Researcher: The target is the POTRA domain of cell division protein FtsQ from Alcanivorax borkumensis: YPIRKVGVDGVTDVRRQQQIETALAALVREENYFSVPLEEIYQQSQGLSWVEEVSVRRQWPDTVVLTVEER

The starting antibody Fv, numbered sequentially along its heavy (H:) and light (L:) chains, is: VH: EVQLVESGGGVVQPGRSLRLSCAASGFTFSDYYMHWVRQAPGKGPEWVAVISGSDFFMHSADSVKGRFTISRDNSFNTLYLQMNSLGPEDTAVYYCARLSEEALESGSLFLFGFWGQGTLVTVSS VL: QSVLTQPPSVSGAPGQRVTISCTGSSSNIGAGESVHWYQQLPGRAPKLLIFDNNKRPSGVPDRFSGSKSGTSASLAITGLQTEDEAYYYCQSVLLSLNTAVFGGGTKVTVL

Modeller: All structures and binding effects here are computed predictions, not experimental findings.

Researcher: The first round is H:F57->L in CDR-H2, where the phenylalanine packs against the target's V6, E21 and L24. What happens?

Modeller: Predicted affinity decreases, so the starting design remains the parent. Leucine keeps V6 and E21 but trades L24 for V8 and Q17, and H:Y33 loses its hold on E21. The broad ring probably fits better between the target's strand and helix.

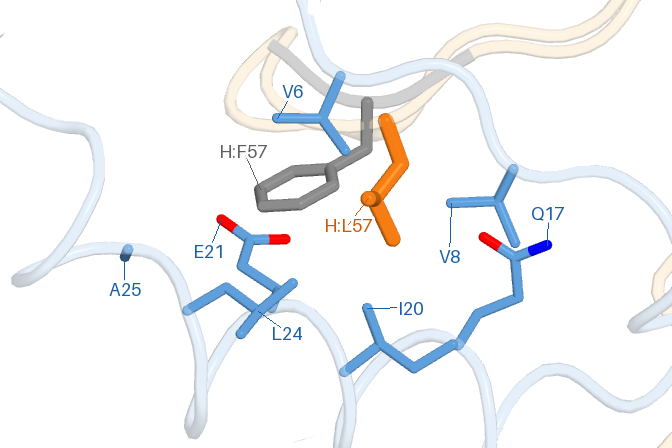
H:F57->L near target V6, E21 and L24, with the old side chain gray, the new one orange and the target blue. The close-ups each come from a single predicted structure, whose polar contacts are dashed; some don't hold up in repeat predictions, and the text doesn't count them.

Researcher: What about H:G107->D with H:L109->N in CDR-H3? Their backbones hydrogen-bond to target V14 and T12 respectively, and the leucine packs on both.

Modeller: The pair ranks far lower and is dropped. No reliable binding pose emerges. Losing the leucine's nonpolar packing or placing an acid near target D13 could be responsible, but this round cannot separate them.

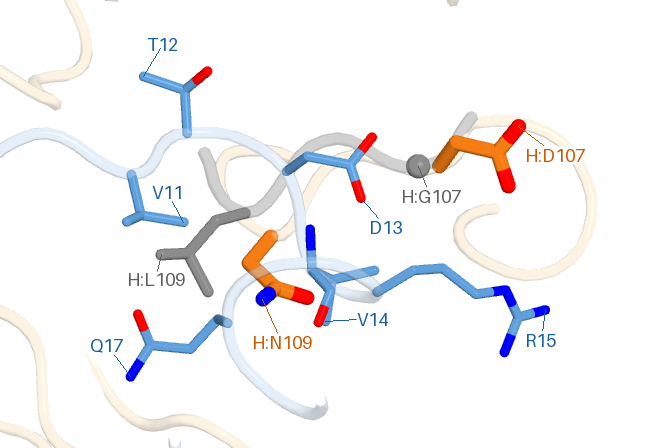
H:G107->D and H:L109->N overlaid on the parent's pose, beside target T12, D13 and V14.

Researcher: In CDR-L3, L:V93 rests against target T12. How does L:V93->L fare?

Modeller: Predicted affinity increases greatly, making this the new parent. Leucine still touches only T12. Its longer reach may give a snugger fit, though the contacts don't explain so large a gain.

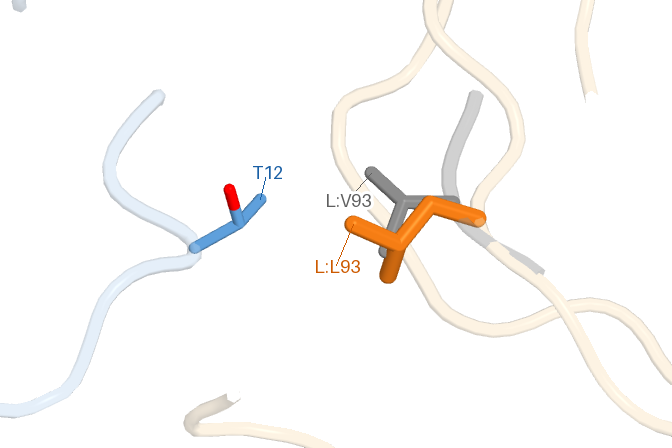
L:V93->L beside target T12.

Researcher: And H:G107->R alone, replacing the glycine whose backbone bonds to target V14?

Modeller: The ranking barely moves, and the parent stays. Arginine lies against D13 and R15 and forms a salt bridge with D13, but loses the backbone bond and brings positive charge near R15 and R16. These effects plausibly cancel.

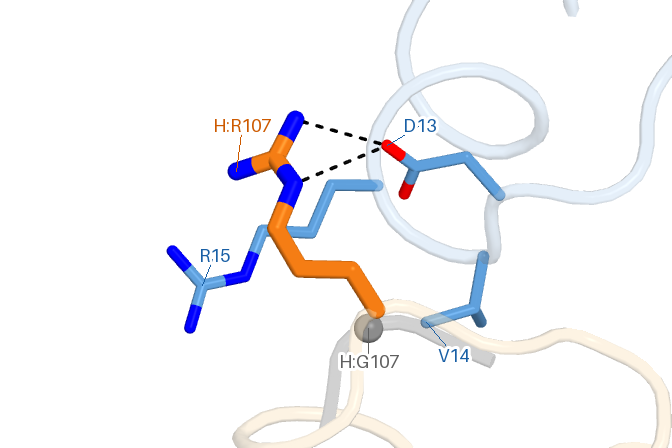
H:G107->R with target D13, V14 and R15.

Researcher: H:F56 packs on target I3, R4, V6 and V28, and shares a backbone hydrogen bond with V6. What does H:F56->L do?

Modeller: It is predicted to improve binding and is carried forward. Leucine keeps the backbone bond and packs on K5 and V6, while neighbouring H:F57 gains A25. A smaller side chain may let the loop settle better along the target's strand.

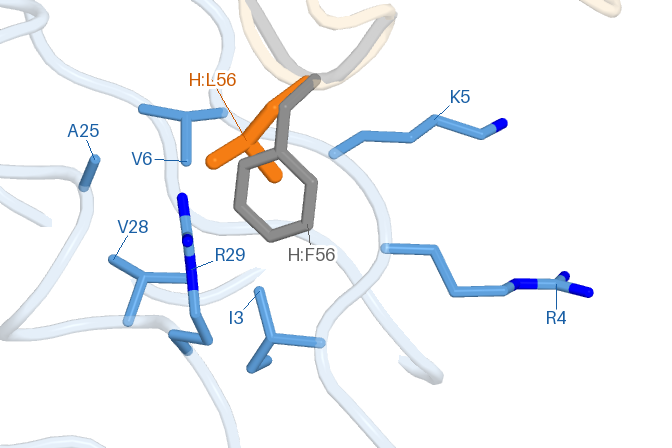
H:F56->L among target I3, R4, K5, V6 and V28.

Researcher: Take H:M58->I together with L:N98->R. The methionine touches target K5 and pairs its backbone with V6 and V8; the asparagine sits against G10 and T12.

Modeller: This design ranks higher and becomes the parent. Both positions keep their contacts, and arginine adds a salt bridge to E70. H:D55 gains a salt bridge and backbone hydrogen bond to K5, while H:Y33 lets go of V14 and H:L104 loses a hydrogen bond to R15. The new charge pairs may help, as may isoleucine's preference for strand geometry, but neither swap can be credited alone.

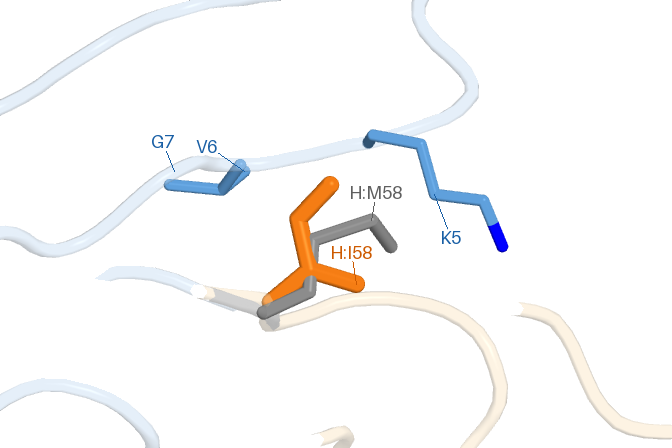
H:M58->I beside target K5, V6 and G7.

Researcher: How does H:G107->R do on this parent, where the glycine still bonds to target V14?

Modeller: Predicted affinity is essentially unchanged, so glycine stays. The D13 salt bridge again seems offset by the missing backbone bond and repulsion from R15 and R16. Extra packing elsewhere brings no net benefit.

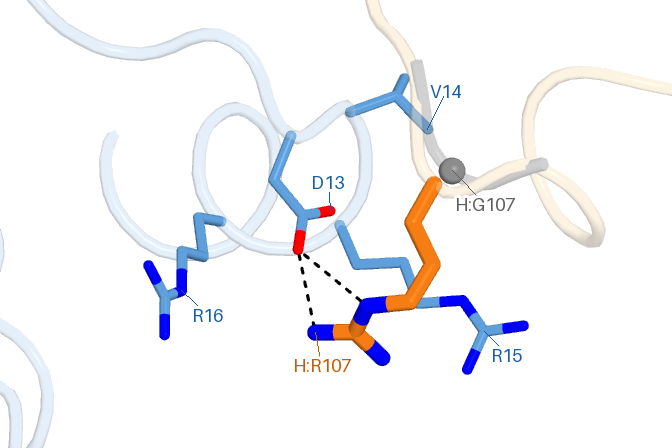
H:G107->R with target D13, V14, R15 and R16.

Researcher: Consider H:S52->L with H:F57->I. The serine only grazes target E21, while the phenylalanine covers V6, E21, L24 and A25.

Modeller: Predicted affinity decreases sharply, and the parent stands. The leucine reaches Q17, the isoleucine picks up V8 but misses L24 and A25, and H:Y33 stops packing on Q17 and E21. Losing the ring probably hurts, as before, though crowding at H:52 may contribute.

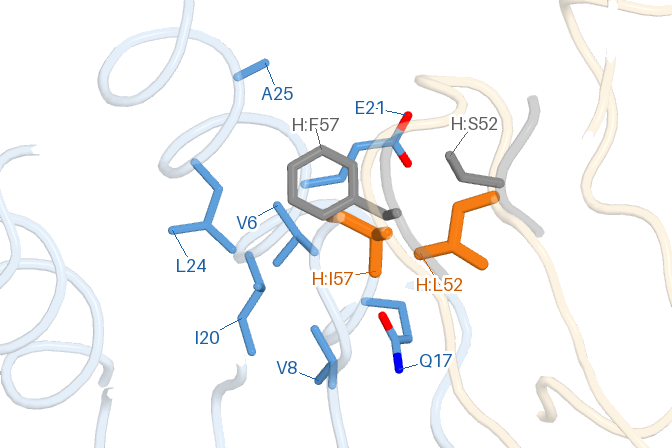
H:S52->L and H:F57->I near target V6, Q17, E21 and L24.

Researcher: What about L:R98->Y? The arginine packs on target G10 and T12 and pairs with E70.

Modeller: That is predicted to impair binding severely, so arginine is retained. Tyrosine preserves the packing but cannot form the E70 salt bridge, and the one between H:D55 and K5 disappears too. This suggests that positive charge matters here.

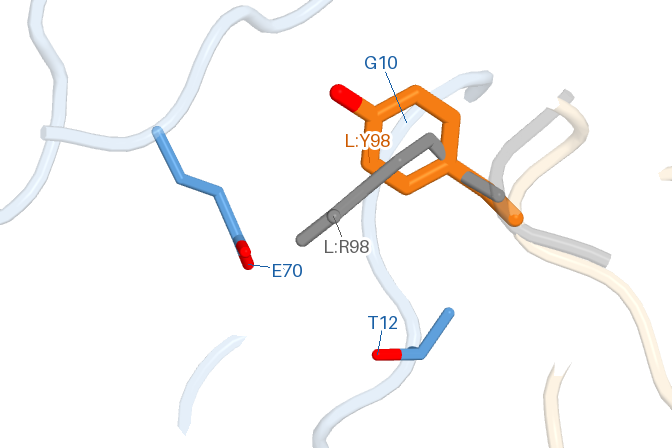
L:R98->Y with target G10, T12 and E70.

Researcher: In CDR-H1, H:Y33 lies against Q17, Q18 and E21 on the target's helix and hydrogen-bonds to E21. What comes of H:Y33->K?

Modeller: It ranks far below the parent and is set aside. Lysine forms a salt bridge with E21 but gives up the ring's packing, and H:D55 and H:L56 lose contact with K5. An exposed charge pair apparently cannot replace that broad surface.

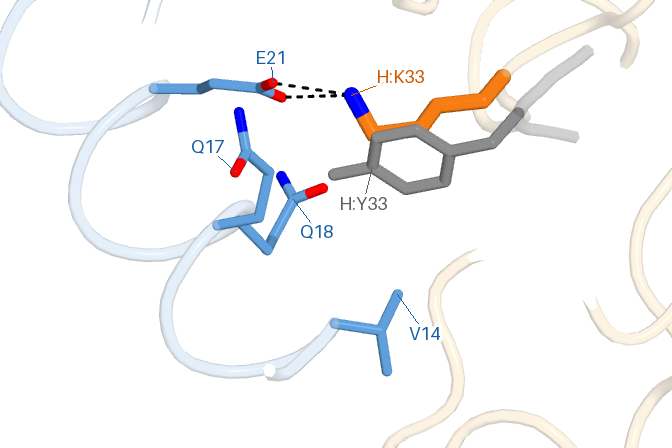
H:Y33->K facing target Q17, Q18 and E21.

Researcher: Suppose H:S52->L comes with H:D55->F. The serine scarcely reaches target E21; the aspartate holds K5 through a salt bridge and a backbone hydrogen bond.

Modeller: Predicted affinity decreases steeply, and neither swap is kept. Leucine packs on Q17 and E21, but phenylalanine finds no lasting contact. H:Y33 stops packing on E21, and H:L56 on K5 and V6. Either the missing charge or the added bulk could be unsettling the loop.

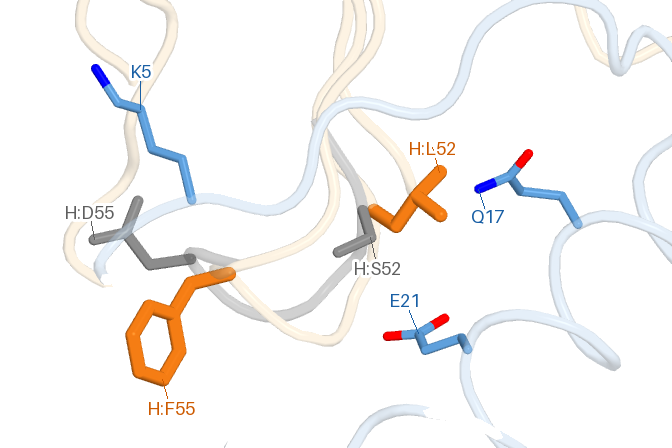
H:S52->L and H:D55->F with target K5, Q17 and E21.

Researcher: And H:L109->F, where leucine packs on target T12 and V14 and bonds to the T12 backbone?

Modeller: The design ranks much lower, so leucine remains. Phenylalanine keeps those contacts and adds Q17, yet H:D55 loses its K5 salt bridge and H:L56 loses V28. The local contacts don't explain the drop; perhaps the ring nudges the whole antibody out of position.

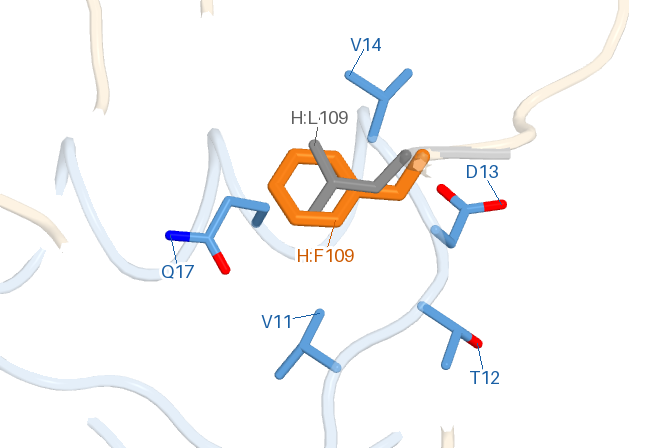
H:L109->F near target T12, V14 and Q17.

Researcher: H:L104 in CDR-H3 just brushes target R15. What does H:L104->I change?

Modeller: It ranks about level with the parent, which stays. Isoleucine is just as peripheral, so the different branching probably has little to act on.

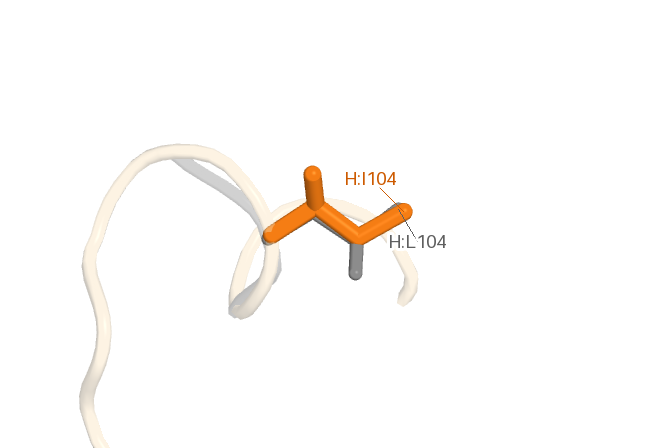
H:L104->I, with no target residue near enough to be drawn.

Researcher: How about H:L109->H, replacing the leucine against target T12 and V14?

Modeller: It is predicted to impair binding heavily and is discarded. The complex has no dependable pose. Together with the asparagine and phenylalanine variants, this suggests the site prefers a nonpolar side chain of leucine's shape.

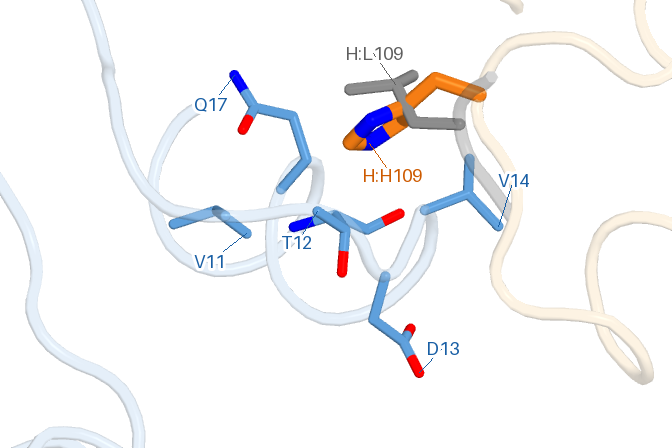
H:L109->H near target T12, V14 and Q17.

Researcher: What happens with H:F57->G, at the ring spanning target V6, E21, L24 and A25?

Modeller: Predicted affinity decreases drastically, leaving the parent in place. The binding pose becomes uncertain. Glycine offers no side chain to pack and may loosen the loop, consistent with the ring acting as an anchor.

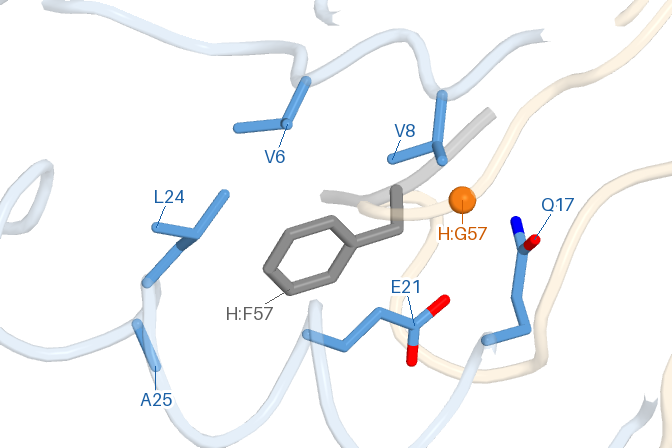
H:F57->G near target V6, E21, L24 and A25.

Researcher: Which design is best overall?

Modeller: The one carrying L:V93->L, H:F56->L, H:M58->I and L:N98->R. It ranks far higher than the start and has a confidently predicted interface: VH: EVQLVESGGGVVQPGRSLRLSCAASGFTFSDYYMHWVRQAPGKGPEWVAVISGSDLFIHSADSVKGRFTISRDNSFNTLYLQMNSLGPEDTAVYYCARLSEEALESGSLFLFGFWGQGTLVTVSS VL: QSVLTQPPSVSGAPGQRVTISCTGSSSNIGAGESVHWYQQLPGRAPKLLIFDNNKRPSGVPDRFSGSKSGTSASLAITGLQTEDEAYYYCQSLLLSLRTAVFGGGTKVTVL

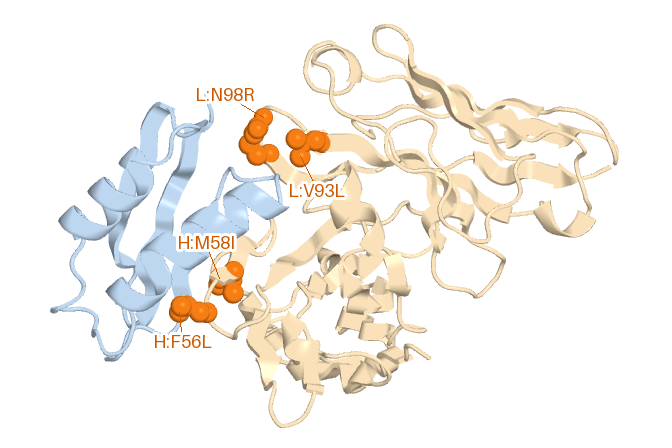
The final complex, with the target pale blue, the binder pale orange and the changed side chains as orange spheres.

Researcher: So what does this target want from a binder?

Modeller: The predictions favor backbone pairing with target V6 and V8, supplied by leucine at H:56 and isoleucine at H:58, with aromatic rings at H:57 and H:33 against the helix around E21. Around target T12, they favor leucines at H:109 and L:93, alongside H:F110.

Charges appear to suit the edges: L:R98 meets target E70, H:D55 meets K5, and H:K65 joins H:H59 at D9, although those last two positions were never varied.

The predictions argue against shrinking H:F57, trading H:Y33 for lysine, putting polar or aromatic groups at H:109, or removing the charge at L:98. Bulk at H:52 is suspect, but appears only alongside other swaps. An added salt bridge is not expected to pay off when it costs packing or sits beside like charges.